# Recognizing the Serine Helix of a Carrier Domain

At the heart of this site lies a serine. In carrier proteins, a serine in this motif typically holds the flexible arm that ferries the cargo. Here it sits at the start of a target helix whose exposed face is greasy, with acidic side chains around it. The target is a carrier domain-containing protein from Desulfosarcina, and the binder is a small helical protein of 87 residues. Everything reported here, structures and outcomes alike, is a model's prediction and not a laboratory result.

Target sequence: MREEEIDRIVLEMLGQVAPEAPLGGIVANLPFRDQFEFDSVDFLSFILKLESQTGLKISEMDYPRLASLAGCRSYLNRA

Starting binder: SPEAEERKQPIYKLLVAYIGVLARQLSRAAGPGSAAYIAEQAGKIMDEVADRLRRSPDDASPRAVKKELARLVDGAFERLAREVGVQ

The serine is S40 of the target. Beside it, V41 and L44 form the greasy patch, and E20, E37, D39, D42 and E60 supply negative charge. Two binder helices cover this surface in the starting model. From helix 1, L14, Y18 and V21 lie against the patch, while R24 and R28 form salt bridges with E60. From helix 3, R63 reaches the target's V17, P19, E20 and D42, K67 pairs with D39, and K66 and A70 rest on V41. This design is the first parent; a variant replaces it only when predicted to bind better.

## V21T + R24Y + R63K + K66Y

Binding of the target by this binder after V21T + R24Y + R63K + K66Y is predicted to deteriorate greatly, so the parent stays. In the parent, V21 touches the target's L44 and E60, R24 pairs with E60, R63 bridges E20 and D42, and K66 lies on V41. The variant's modelled pose is too uncertain to show what replaces these contacts. One plausible factor is charge: tyrosine at 24 cannot form the salt bridge with E60. The four effects remain entangled.

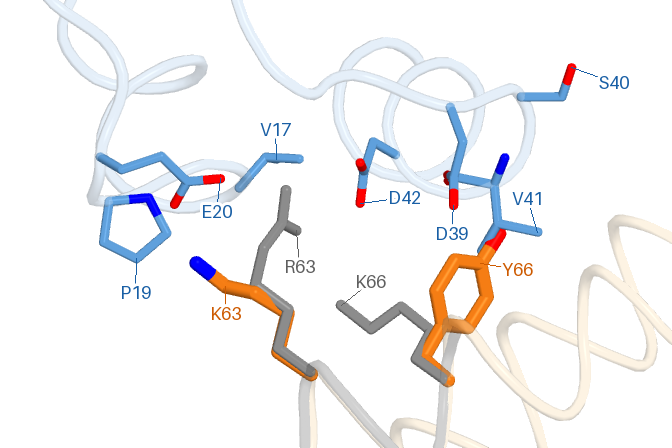
R63K and K66Y in orange over the parent's gray side chains, with the variant laid onto the parent's pose and target residues V17, P19, E20, D39, S40, V41 and D42 in blue. Only one of the repeated predictions is pictured each time, with dashes for its possible hydrogen bonds; some don't hold up in repeat predictions, and the text doesn't count them.

## Y18F + R24K + K66R

When Y18F + R24K + K66R is applied, contact with the target should weaken sharply, and the parent is kept. Each substitution looks mild. Phenylalanine keeps the ring that Y18 lays on the target's S40, V41 and L44 but drops the hydroxyl; the other two retain positive charge, at R24 facing E60 and at K66 beside V41. No reliable pose emerges, so the contacts cannot say which change matters.

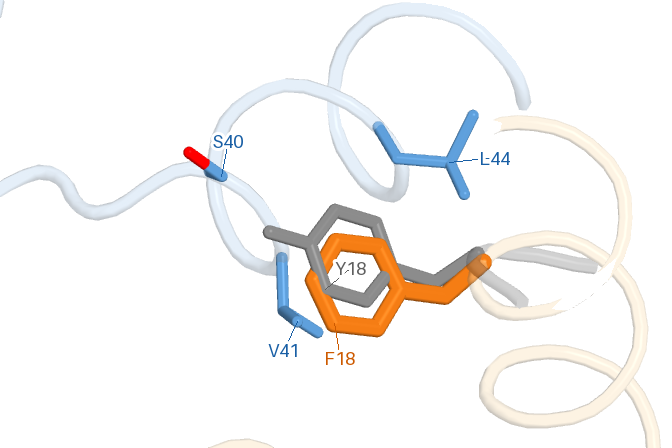
Y18F beside target residues S40, V41 and L44.

## R24H + R28H + R63L + K66R

Seemingly, the R24H + R28H + R63L + K66R variant's affinity for the target is far lower than the parent's, by prediction, and the parent remains. Both helix 1 arginines that pair with the target's E60 become histidine, which is often uncharged near neutral pH. In helix 3, leucine replaces the R63 that bridges E20 and D42. The variant's placement is unresolved, but weaker charge pairing with the acidic target is a reasonable inference for the group.

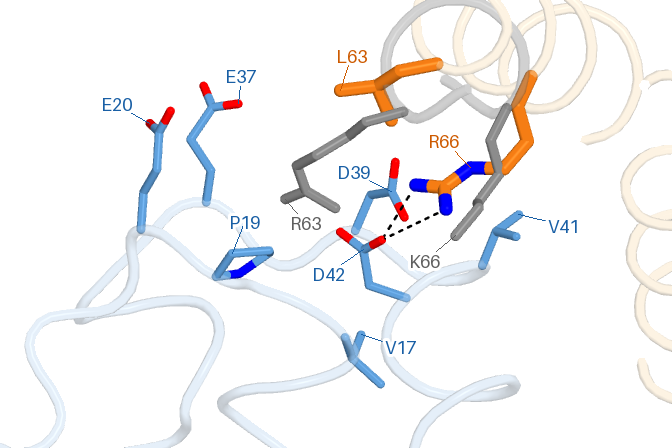
R63L and K66R near target residues V17, P19, E20, E37, D39, V41 and D42.

## Y18R + V21K + S56V + R63L

Variant Y18R + V21K + S56V + R63L, assessed against the target, shows a predicted loss in affinity, and the parent is retained. Here the model offers a different pose. R18 lies on the target's V41, pairs with D42 and hydrogen-bonds to S45; K21 also pairs with D42. L63 gives up the parent arginine's polar contacts and settles on L44 and E60. Loop residue 56 touches nothing steadily before or after. New salt bridges evidently do not offset the whole change, though the shifted pose prevents a residue-by-residue account.

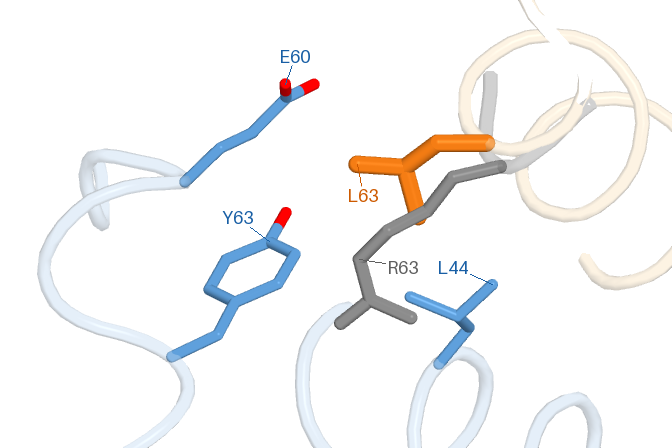
R63L near target residues L44, E60 and Y63, with the parent binder laid onto the variant's pose.

## L14T + V21Y + R28L

Regarding the target, the L14T + V21Y + R28L variant is predicted to be a much worse binder than the parent, which carries on. All three positions lie on helix 1. L14 covers the target's V41, L44 and S45, V21 touches L44 and E60, and R28 pairs with E60. The new pose is not dependable. Threonine is smaller and more polar than leucine, so poorer cover of the greasy patch may contribute, alongside the lost charge at 28.

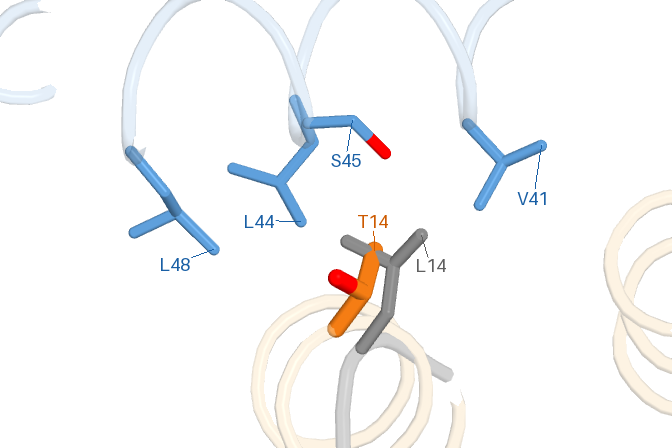
L14T near target residues V41, L44, S45 and L48.

## L14M + Y18D + V21L + R28L

Binding strength for the L14M + Y18D + V21L + R28L variant seems far lower than for the parent in the prediction, and the parent stands. Methionine and leucine keep positions 14 and 21 greasy, but Y18, which lies across the target's S40, V41 and L44, becomes a short, negatively charged aspartate. That is a poor chemical match for a greasy patch with acidic neighbors. R28L also removes a charge that pairs with E60. With no trustworthy pose, the blame cannot be divided.

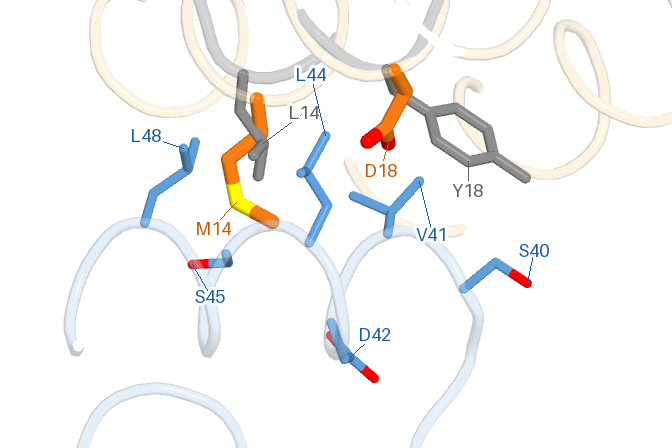
L14M and Y18D near target residues S40, V41, D42, L44, S45 and L48, with the variant laid onto the parent's pose.

## R24K

Binding of the target by this binder after R24K is predicted to deteriorate greatly, leaving the parent in place. This substitution stands alone, so the loss belongs to it. Yet lysine still forms the salt bridge with the target's E60 from the same place on helix 1. The listed contacts therefore do not explain the result. Arginine's broader charged group may suit E60 better, but that is only an inference.

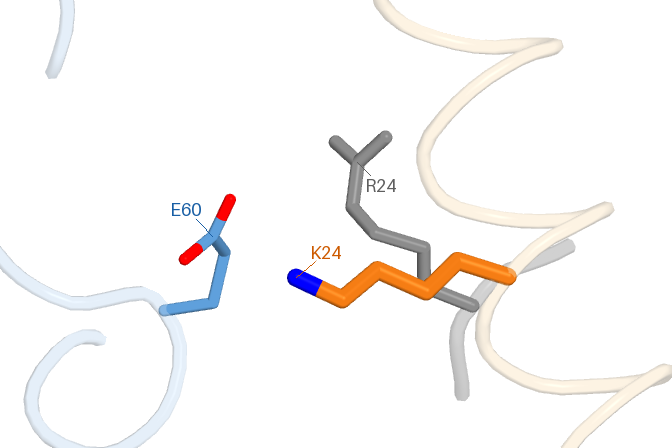
R24K beside target residue E60.

## L15F + Y18K + R24H + A70L

When L15F + Y18K + R24H + A70L is applied, contact with the target should weaken sharply, and the parent continues. L15 only grazes the target's V41, and A70 on helix 3 lies against the same valine, so both changes add bulk there. Y18K swaps an aromatic ring over S40, V41 and L44 for a flexible charged chain, and R24H weakens the charge facing E60. The model cannot settle on a pose; losing the ring is one likely contributor among several.

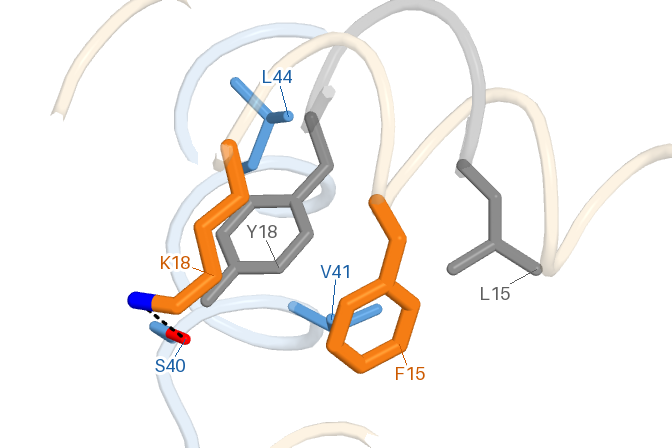
Y18K and L15F near target residues S40, V41 and L44.

## Y18F + R28G + R63K + K67R

Seemingly, the Y18F + R28G + R63K + K67R variant's affinity for the target is far lower than the parent's, again by prediction, and the parent stays. This time the pose is readable. F18 keeps the target's S40 and V41 but loses L44. G28 has no side chain to pair with E60. K63 retains only the bridge to E20, losing the hydrogen bond to V17's backbone and the contacts with P19 and D42. R67 trades D39 for E37.

Elsewhere, V21 moves from L44 to the target's Y63, Q25 hydrogen-bonds to E60's backbone, and K66 pairs with D39. These gains do not compensate. The narrower reach of K63 is a plausible part of the cause.

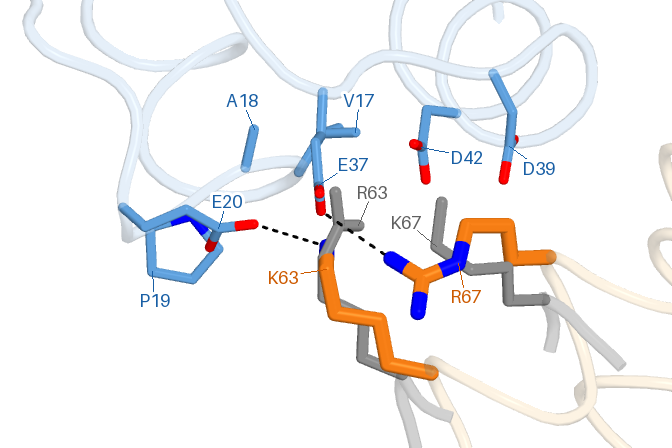
R63K and K67R near target residues V17, A18, P19, E20, E37, D39 and D42.

## A17K

Variant A17K, assessed against the target, shows a predicted loss in affinity, so alanine returns with the parent. On helix 1, A17 just brushes the target's L44. Lysine extends to lie along L48, while V21 lets go of L44. The exchange of one greasy contact for another, made by a charged residue, may be unfavorable.

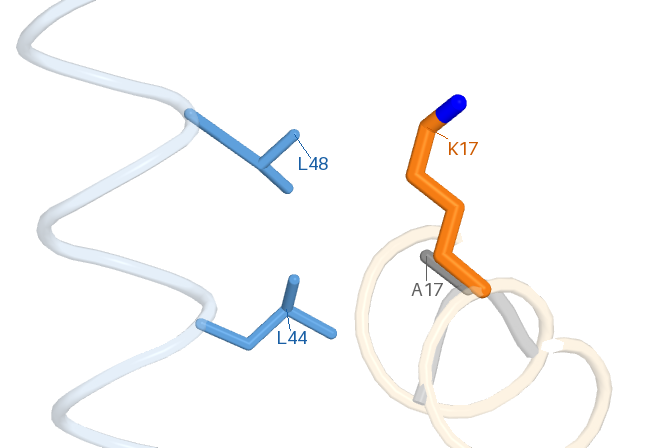
A17K near target residues L44 and L48.

## L15F + A17K + D51R

Regarding the target, the L15F + A17K + D51R variant is predicted to be a better binder than the parent, and it becomes the new parent. F15 now rests firmly on the target's V41, where leucine made only marginal contact. K17 again lies along L48. R51, on helix 2, touches nothing.

Other contacts disappear: V21 with L44, R28's salt bridge with E60, and K66 with V41. Since A17K alone is unfavorable, the gain depends on its companions. The larger aromatic surface of F15 is a likely contributor, but F15 and R51 are not separated.

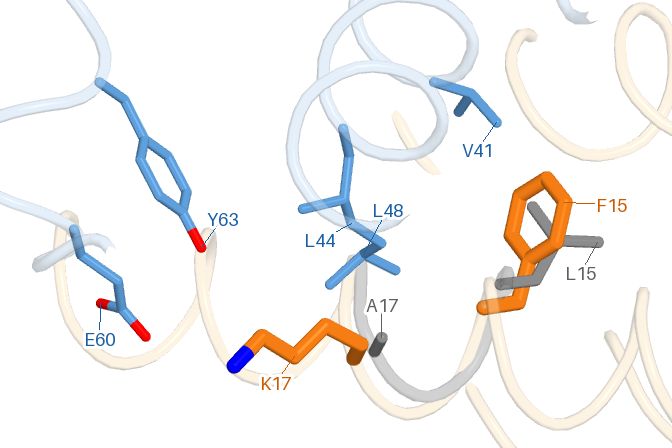
A17K and L15F near target residues V41, L44, L48, E60 and Y63.

## D74N

Binding strength for the D74N variant seems higher than for the parent in the prediction, and N74 is carried forward. Position 74 is on helix 3 but has no steady contact with the target, before or after. The contacts are therefore silent about the gain. Asparagine removes a negative charge, which might ease long-range repulsion from the acidic target.

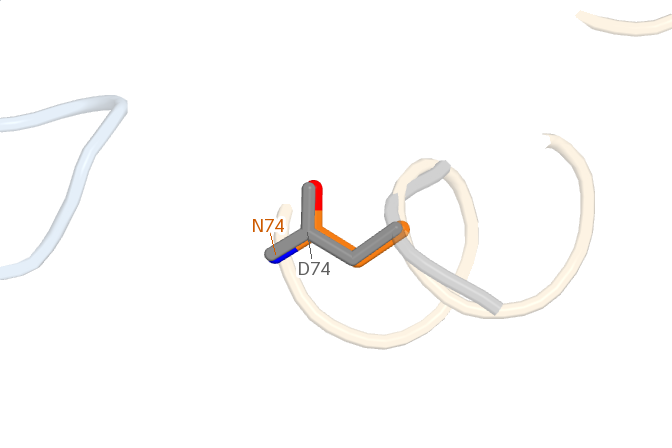
D74N, with no target residue close enough to be drawn.

## G43E

Binding of the target by this binder after G43E is predicted to remain comparable, and the parent keeps its glycine. Position 43 lies on helix 2, away from the target, and neither side chain makes steady contact. The lack of a clear effect fits that remoteness.

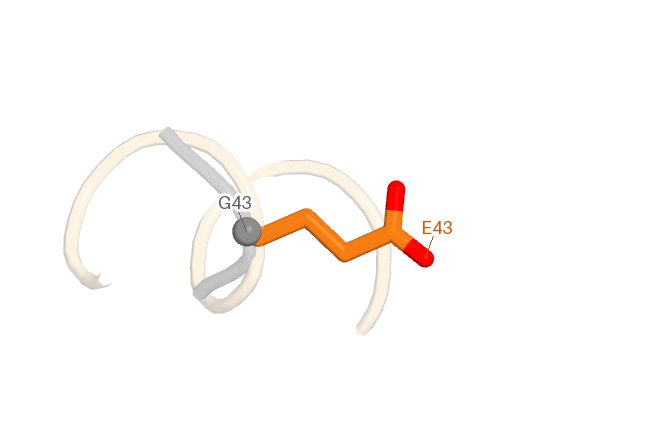
G43E, with no target residue close enough to be drawn.

## Y18I

When Y18I is applied, contact with the target should weaken sharply, and the parent is kept. Isoleucine still touches the target's V41 and L44 but loses S40. The surroundings shift too: L14 releases V41, L44 and S45, while V21 and L22 take up L44 and V73 meets V41. Grease alone is evidently not enough in the model. Isoleucine lacks tyrosine's ring and hydroxyl, and their loss probably disturbs the neighboring fit. As a lone substitution, this variant isolates the cost.

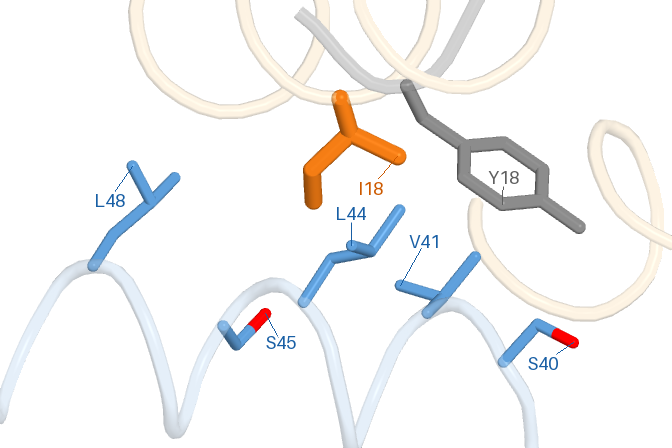
Y18I near target residues S40, V41, L44, S45 and L48.

## R63Y

Seemingly, the R63Y variant's affinity for the target is far lower than the parent's, by prediction, and arginine stays. In the current parent, R63 hydrogen-bonds to the backbone of the target's V17 and E37, lies against A18, and forms salt bridges with E20 and D42. Tyrosine merely skims V17, P19 and D42. An uncharged ring cannot replace those ionic contacts, which likely explains much of this isolated loss.

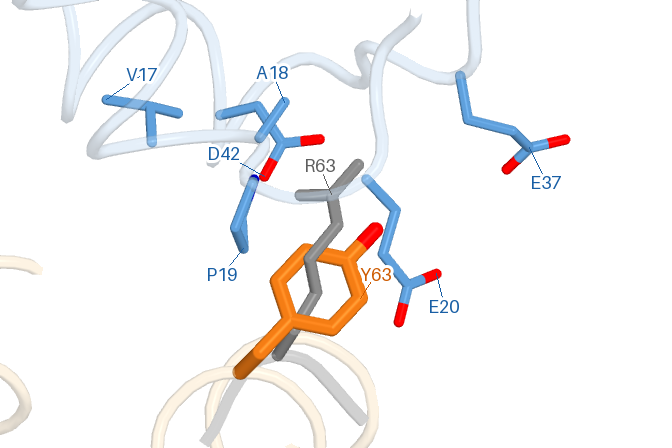
R63Y near target residues V17, A18, P19, E20, E37 and D42.

## P10S + G20Q + R54A + S56V

Variant P10S + G20Q + R54A + S56V, assessed against the target, shows a predicted gain in affinity and becomes the parent. None of the four positions has steady target contact: 10 and 20 lie on helix 1, 54 on helix 2 and 56 in a loop. The benefit is thus probably indirect. Glycine is a poor helix former, so G20Q may steady helix 1, but no share of the gain can be assigned.

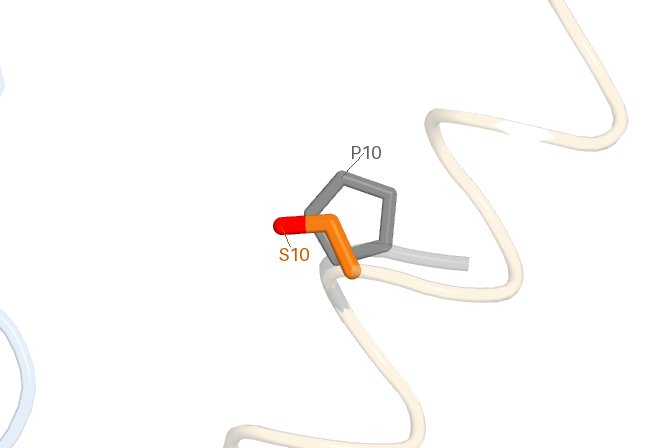
P10S, with no target residue close enough to be drawn.

## K17E + R24L + R28K

Regarding the target, the K17E + R24L + R28K variant is predicted to be a much worse binder than the parent, which is retained. E17 leaves the target's L48 and only brushes L44. L24 forfeits the salt bridge with E60, and K28 loses the slight touch that R28 makes on E60 and M61. V21 also comes away from E60. Losing positive charge opposite E60 is a plausible cause, though the three substitutions act together.

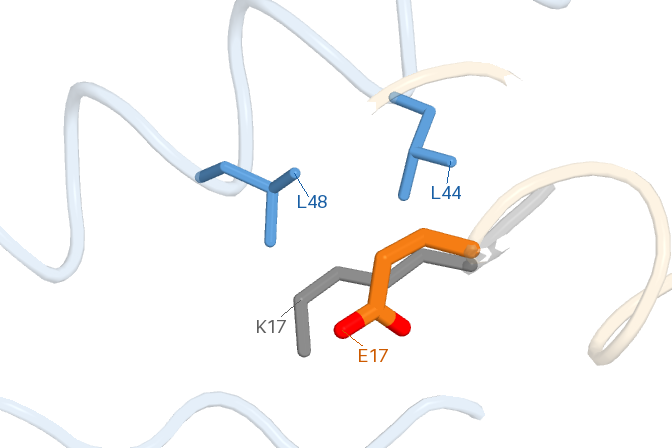
K17E near target residues L44 and L48.

## The design that emerges

The best design overall is the parent reached with P10S + G20Q + R54A + S56V, which also carries L15F, A17K, D51R and D74N. Its predicted binding is far better than the starting design's, and its modelled interface is confident.

Final binder: SPEAEERKQSIYKLFVKYIQVLARQLSRAAGPGSAAYIAEQAGKIMDEVARRLARVPDDASPRAVKKELARLVNGAFERLAREVGVQ

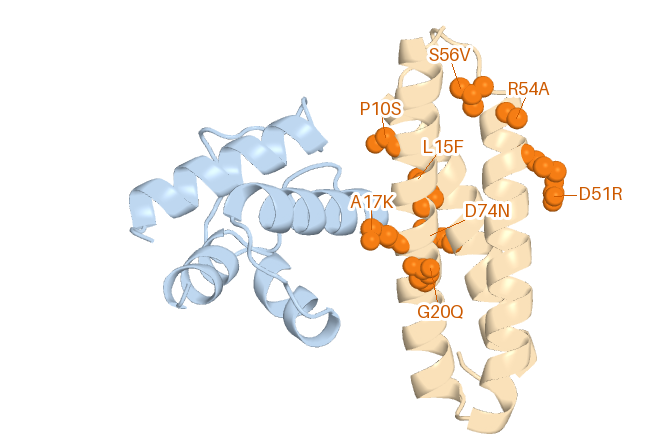
The whole final complex, with the target in pale blue, the binder in pale orange and the side chains that differ from the start as orange spheres.

## What this target wants from a binder

The predictions favor a greasy, partly aromatic helix face over the target's V41 and L44, flanked by arginines that meet its acids. Binder position 18 wants tyrosine: isoleucine alone is costly, and phenylalanine, arginine, lysine and aspartate appear only in losing groups. Position 14 holds leucine; threonine and methionine fare badly, but never alone. Phenylalanine at 15 belongs to one improved group and one failed group, so its value seems to depend on its partners. The same caution applies to lysine at 17, unfavorable alone but accepted beside F15 and R51.

Two arginines carry the clearest polar demands. R24 faces E60, and even lysine is a large predicted setback. R63 joins the backbone of V17 and E37 to the charges of E20 and D42; tyrosine fails there alone, while lysine and leucine fail in company. K67 adds positive charge near E37, D39 and D42. R28 is less clear-cut: its replacements occur only in losing groups, yet its salt bridge disappears in an improved variant.

What to avoid, then, is trading Y18 for a merely greasy or charged side chain, or giving up the arginines at 24 and 63. Away from the interface there is more freedom: N74 helps, E43 changes little, and the substitutions at 10, 20, 54 and 56 help as a set, for reasons the contacts do not reveal.